Engineer: The target is a phage integrase SAM-like domain-containing protein from Parabacteroides.

Target sequence: MTQNIFVYMDFQVARKREAGKDSTADLYRVVRNRLYRFWKGASLQWTDITTAMVDDFGGSLRAEGLAVNTVNSYLSSFRALCHTALREGLPGPACDPFAGLHLKREE

Starting minibinder: MSELEKMEEKLRAELEQMSKEELIELFMEMVEGMDPEYQEYEREKVEEMSKDDLIDLIIFIKIEIFLDEEEEQ

Here is the predicted structure of the unmutated complex.
Amino acid sequence: MTQNIFVYMDFQVARKREAGKDSTADLYRVVRNRLYRFWKGASLQWTDITTAMVDDFGGSLRAEGLAVNTVNSYLSSFRALCHTALREGLPGPACDPFAGLHLKREE
Amino acid sequence: MSELEKMEEKLRAELEQMSKEELIELFMEMVEGMDPEYQEYEREKVEEMSKDDLIDLIIFIKIEIFLDEEEEQ
Repeated sequence: MTQNIFVYMDFQVARKREAGKDSTADLYRVVRNRLYRFWKGASLQWTDITTAMVDDFGGSLRAEGLAVNTVNSYLSSFRALCHTALREGLPGPACDPFAGLHLKREE
Repeated sequence: MSELEKMEEKLRAELEQMSKEELIELFMEMVEGMDPEYQEYEREKVEEMSKDDLIDLIIFIKIEIFLDEEEEQ
């Protein structure tokens, strides 16, 4: 059964907040909300997360005026959420959509 | 000047008085809930940033969190 990733991200935000990791919960929540505005759909499935989708998301954040370092931190947070899902036995992205992504400073 | 711009200027002035090491620890609080290998990656990333770039990063994230909370009201 396919699960809506926005619901999973909301679950992770709540877990971090209950564990006393409020700053991480806040960071995950803003990333979740940015992703929601980007995606435009009611549901985001694990199969929707591809390298192209991740690149497009980062590009949309840059187009909204976010600096490269901020975009890289948001993408790193999303990567961490996806890897947590895999460790917990959820399907996760079919292939690592971050495999070609280097969180690097651009000049 | 807008209230957001005043908030940013005040926050920047406060952060500029901190050492880079103090700023790194402030940022590491934001990633404290991540798995250790991701925390380690984030620390290495910010240690290589200039102090000014790290201040910019912290400000952007804090302002985003503030704005996100206001929209929830």

Analyst: Every structure and every effect on binding here comes from computation, with outcomes judged by an interface score and not by experiment.

Engineer: The first step swaps F27I, E37N and L57E in the binder. F27 grazes target S73, E37 grazes target R87, and L57 rests against target N69 and T70. What happens?

Analyst: The variant is far inferior by the score, so the start remains the current lead. No reliable binding pose emerges. Putting a charge where leucine packs may be costly, but the swaps aren't tested separately.

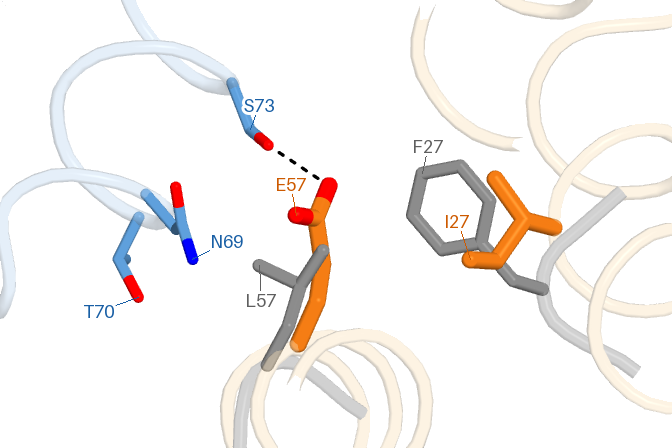
L57E and F27I near target N69, T70 and S73, with old side chains gray, new ones orange and target residues blue. In every panel, a dashed line is a polar contact in that particular model; the text follows the consensus of the predictions, so the two can differ.

Engineer: What about E42H and D68Y? E42 hydrogen-bonds to target S76, while D68 forms a salt bridge with target R29, touches V30 and hydrogen-bonds to N33.

Analyst: They are predicted to weaken binding and are dropped. H42 keeps its bond and touches target S73. Y68 lies against target V30, N33 and R37 without the aspartate's polar links. Binder Y38 and K45 also lose hydrogen bonds, so new packing may not repay the lost polar contacts.

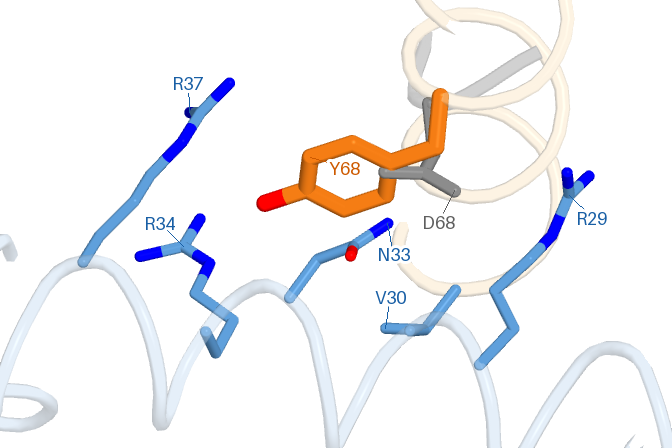
D68Y with target R29, V30, N33 and R37.

Engineer: Next come Y38F and K45F. Y38 packs against target R79, A80 and H83, hydrogen-bonding to the last, and K45 hydrogen-bonds to target S73.

Analyst: This pair is superior by the score and becomes the current lead. F38 keeps the packing, F45 settles against target N72 and S73, and binder E72 gains a salt bridge to target R29. Covering this surface with nonpolar rings seems to matter more than the two hydrogen bonds.

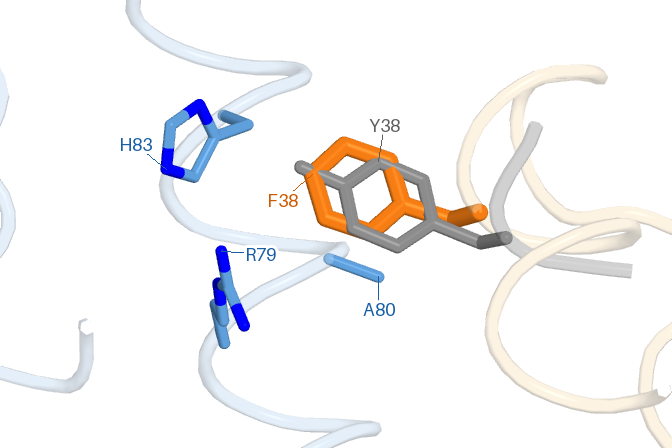
Y38F beside target R79, A80 and H83.

Engineer: And I65L alone? I65 sits against target D26.

Analyst: It is predicted to weaken binding sharply, with no dependable pose, and is discarded. Leucine is the same size but branches farther from the backbone, so shape probably matters here, either against the target or within the binder.

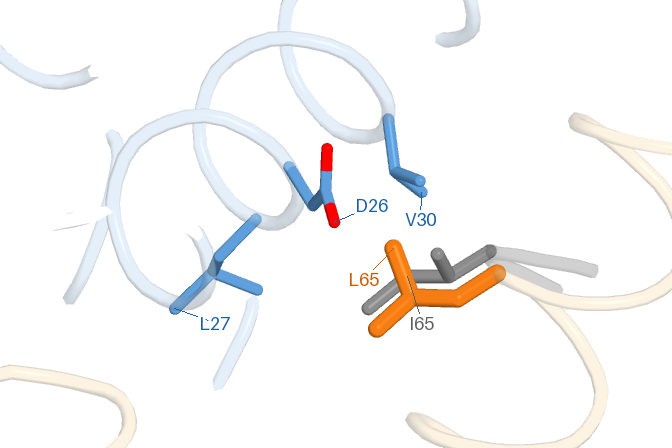
I65L near target D26, L27 and V30.

Engineer: How does M30L fare? M30 touches target S23 and hydrogen-bonds to T24 through the backbone.

Analyst: The score rates it superior, making it the current lead. L30 still touches target S23 and bonds to T24, though a backbone-to-backbone bond disappears. The contacts don't explain the gain; perhaps the less flexible leucine steadies the end of the binder's second helix.

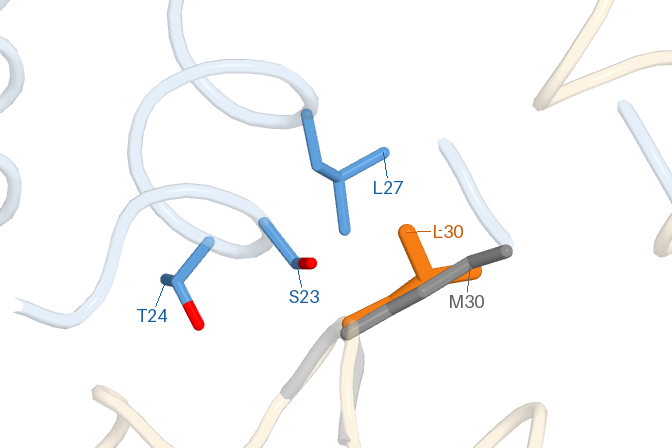
M30L with target S23, T24 and L27.

Engineer: Now Y41Q and M49N. Y41 leans on target S76, and M49 on target N69.

Analyst: The result is much inferior by the score, so the lead stands. Q41 makes no lasting contact, N49 only brushes target N69 and R105, and binder F45 leaves target S73. Thinner packing along this edge is a plausible cause, though either swap could be responsible.

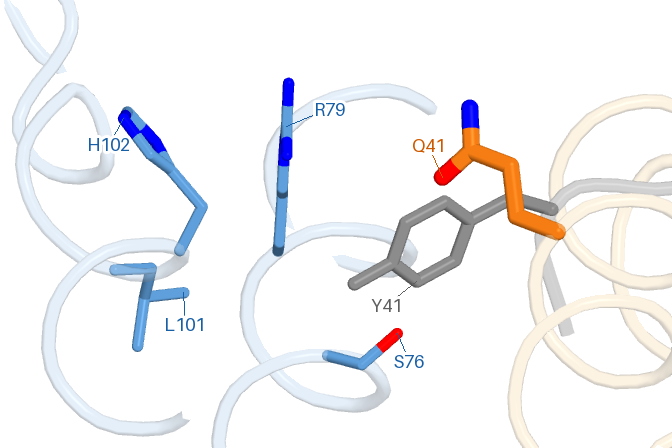
Y41Q near target S76 and R79.

Engineer: Take E32D, E64L and D68S. E32 pairs with target K21 and bonds to T24. E64 pairs with target R34, bonds to Y74 and touches V30. D68 engages target R29, V30 and N33.

Analyst: Binding is predicted to weaken greatly, and none is kept. The complex has no trustworthy arrangement. Removing two acids that face target arginines is the likeliest explanation.

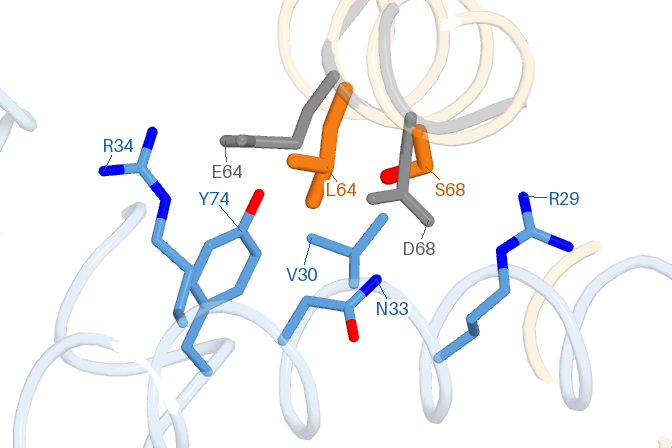
E64L and D68S, laid onto the earlier pose, with target R29, N33, R34 and Y74.

Engineer: What do V31L and M34E do? V31 skims target T24 and L27, while M34 nestles against target Y28, S77 and A80.

Analyst: They leave the design far inferior by the score and are set aside. No convincing pose remains. A carboxylate probably suits methionine's largely uncharged niche poorly, though the larger leucine could contribute.

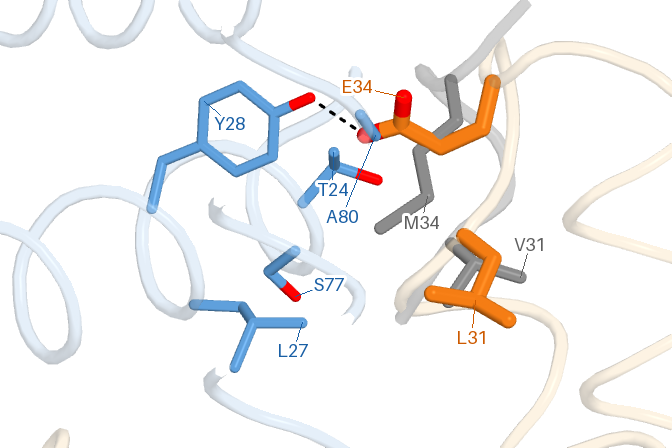
M34E and V31L with target T24, L27, Y28, S77 and A80.

Engineer: Suppose L30D is combined with I65L. L30 contacts target S23 and T24, and I65 contacts target D26 and V30.

Analyst: Again the prediction is much weaker binding with no settled pose, and the lead holds. I65L does that alone, so this step says little about aspartate at binder position 30.

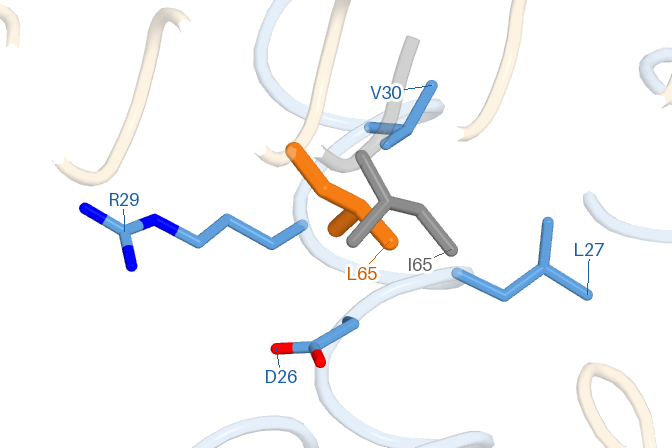
I65L with target D26, L27, R29 and V30.

Engineer: Then F60Q and E64D? F60 lies against target L66 and T70. E64 still engages target V30, R34 and Y74.

Analyst: These are predicted to strengthen binding, and both enter the current lead. Q60 touches only target T70, while D64 preserves the glutamate's contacts. Binder D68 trades its salt bridge with target R29 for a hydrogen bond to the V30 backbone. A shorter acid may hold the same partners with less flexibility, but the credit belongs to the pair.

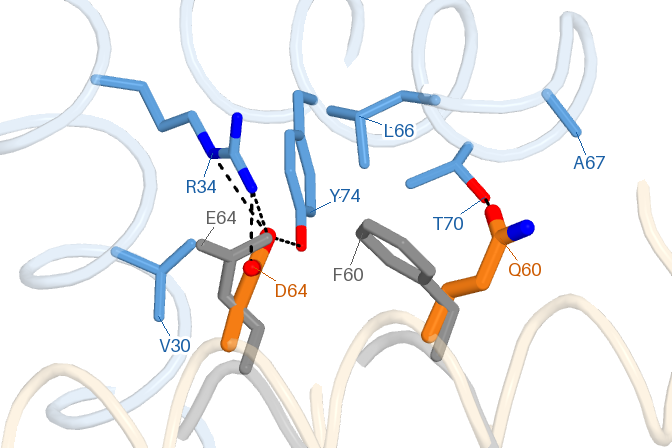
E64D and F60Q with target R34, L66, T70 and Y74.

Engineer: Consider D35R, Y41E and D64Y. D35 pairs with target R87, Y41 now touches target L103, and D64 holds target R34 and Y74.

Analyst: By the score this is greatly inferior, and it goes no further. The binder finds no reliable placement. Both acids that pair with arginines are gone, and binder R35 would probably repel target R87.

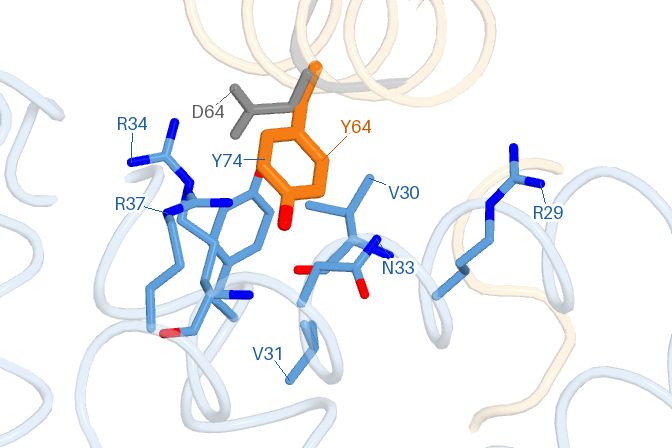
D64Y, laid onto the earlier pose, with target V30, R34 and Y74.

Engineer: How about I65Y and D68W? I65 packs against target D26 and V30, and D68 hydrogen-bonds to target N33 and the V30 backbone.

Analyst: A large weakening is predicted, so neither stays. Y65 keeps its packing and adds a hydrogen bond to target D26, but W68 merely rests on target N33. Bulky rings may fit badly along this target helix, and the aspartate's bonds are lost.

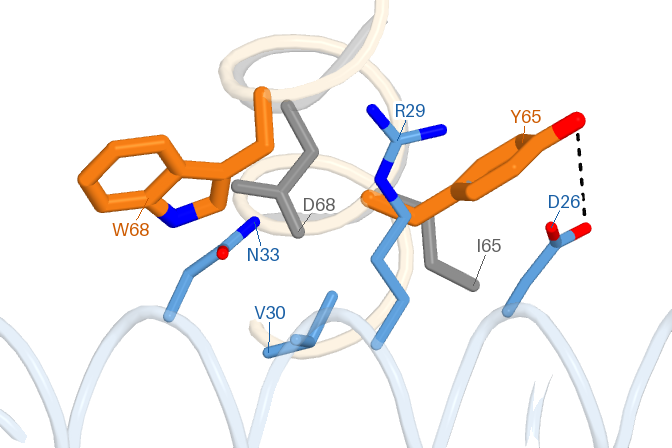
D68W and I65Y with target D26, V30 and N33.

Engineer: Next are G33W, F38K and E69H. The G33 backbone bonds to target K16 and T24, F38 covers target R79, A80 and H83, and E69 sits near the similarly charged target D26.

Analyst: The trio is far inferior by the score and is rejected. No credible pose appears. Tryptophan may crowd the close backbone approach that glycine allows, and lysine would bring positive charge toward target R79.

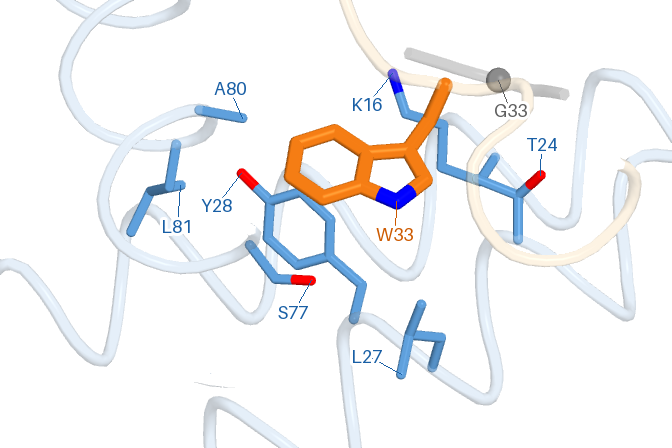
G33W with target K16, T24, L27 and Y28.

Engineer: What if Y41E goes with E69R? Y41 touches target L103, and E69 still neighbours target D26.

Analyst: The score is essentially unchanged, as is the lead. E41 forms a salt bridge with target R79. R69 forms one with target D26 but approaches the positive R29. Gains and losses may cancel, and binder position 41 apparently needn't be aromatic.

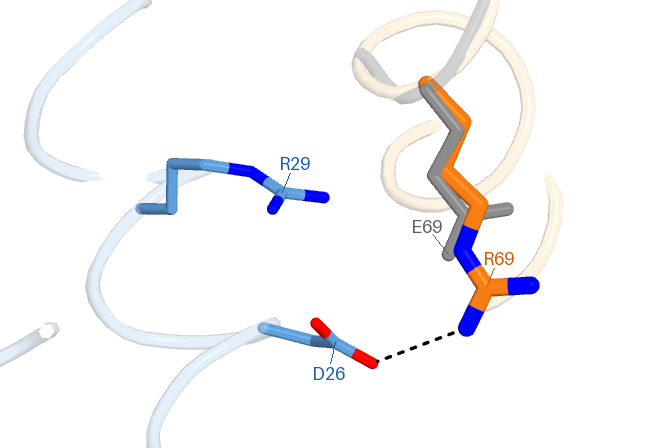
E69R with target D26 and R29.

Engineer: And the charge reversals E29R and E32K? E29 grazes target S23 and T24. E32 makes a salt bridge with target K21 and a backbone hydrogen bond with T24.

Analyst: Predicted binding is about level, so they aren't adopted. Binder R29 remains peripheral, and K32 loses target K21 but keeps the T24 bond. That suggests the salt bridge is dispensable.

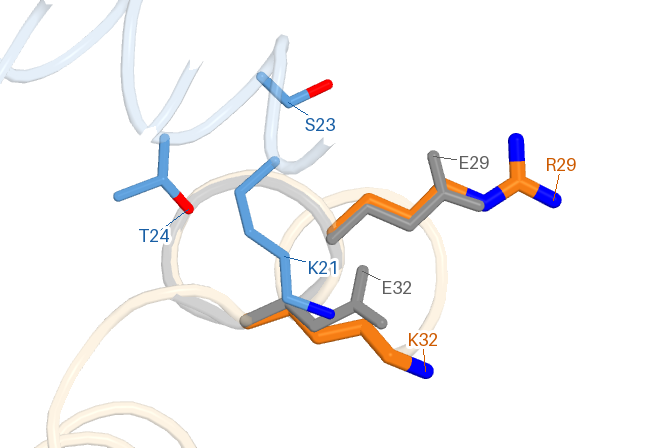
E32K and E29R with target K21, S23 and T24.

Engineer: Now M34V, E48Y and D64I. M34 packs against target Y28, S77 and A80, E48 has no stable contact, and D64 engages target V30, R34 and Y74.

Analyst: They are predicted to weaken binding severely, leaving the lead in place. There is no firm pose to inspect. Valine may lack methionine's reach, and isoleucine cannot replace the acid's polar bonds.

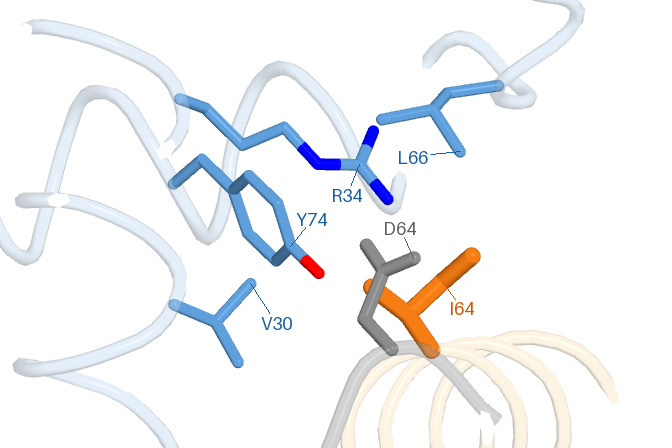
D64I with target V30, R34 and Y74.

Engineer: What comes of E32D, E48A and E69D? E32 contacts target K21 and T24, E48 has no steady partner, and E69 lies near target D26.

Analyst: The combination is superior by the score and takes over as the current lead. D32 retains its contacts, and A48 stays free of the target. D69 remains near target D26 but gains a salt bridge to R29, which binder D68 now packs against. Better engagement of that arginine may explain the gain, though no swap is isolated.

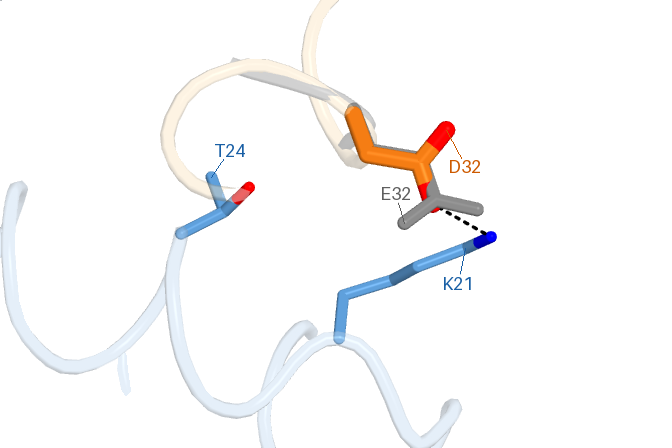
E32D with target K21 and T24.

Engineer: What about L30M, D68T and D69G? L30 contacts target S23 and T24, D68 touches and bonds to target V30 and N33, and D69 pairs with target R29.

Analyst: Weaker binding is predicted, and the swaps are dropped. M30 regains its backbone-to-backbone bond, T68 touches target R29 and N33 without hydrogen bonds, and G69 scarcely reaches R29. Losing both acids probably hurts, as may undoing the favorable M30L.

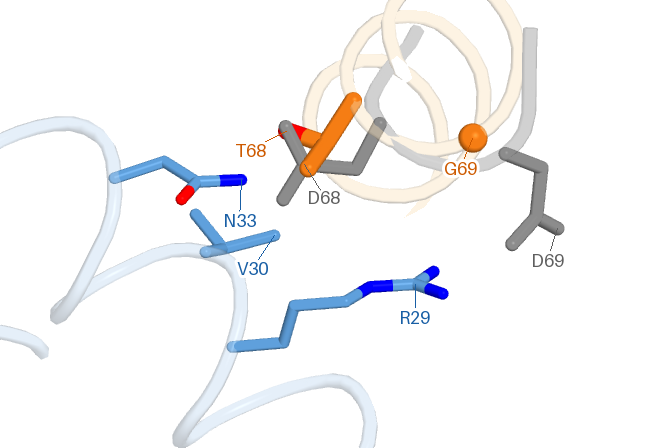
D68T and D69G with target R29, V30 and N33.

Engineer: Which design is best overall?

Analyst: The one carrying M30L, E32D, Y38F, K45F, E48A, F60Q, E64D and E69D. It is far superior to the start by the score, and its interface is confidently predicted.

Final sequence: MSELEKMEEKLRAELEQMSKEELIELFMELVDGMDPEFQEYEREFVEAMSKDDLIDLIIQIKIDIFLDDEEEQ

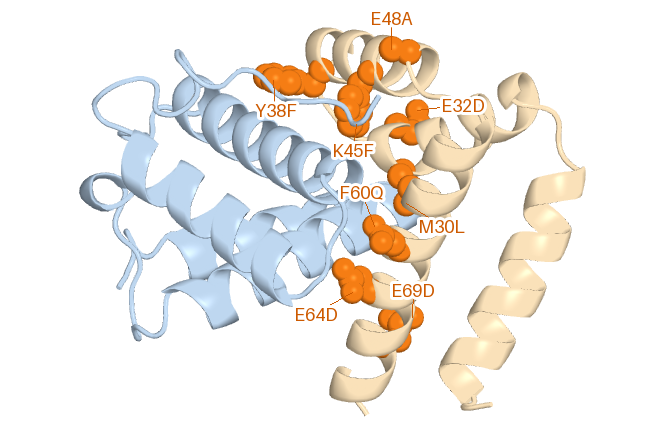
The whole final complex, with the target pale blue, the binder pale orange and side chains that differ from the start as orange spheres.

Engineer: So what does this target want from a binder?

Analyst: The predictions favor acids on the binder's fourth helix: D64 facing target R34 and Y74, D68 bonding to target V30 and N33, and D69 and E72 meeting target R29. In the loop, they favor keeping G33 close to target K16 and T24, M34 against target Y28 and S77, and D35 beside target R87. For packing, they favor F38 over target R79, A80 and H83, F45 by target N72 and S73, leucine at binder position 30 and isoleucine at 65.

Only those last two preferences rest on single swaps; the rest come from combined changes or modelled contacts. Binder positions 29, 32, 41 and 69 tolerate a change of charge in the pairs tried. The predictions argue against leucine at 65, removing the acid at 64 or 68, bulk at 33, and charges at packing positions 34, 38 and 57.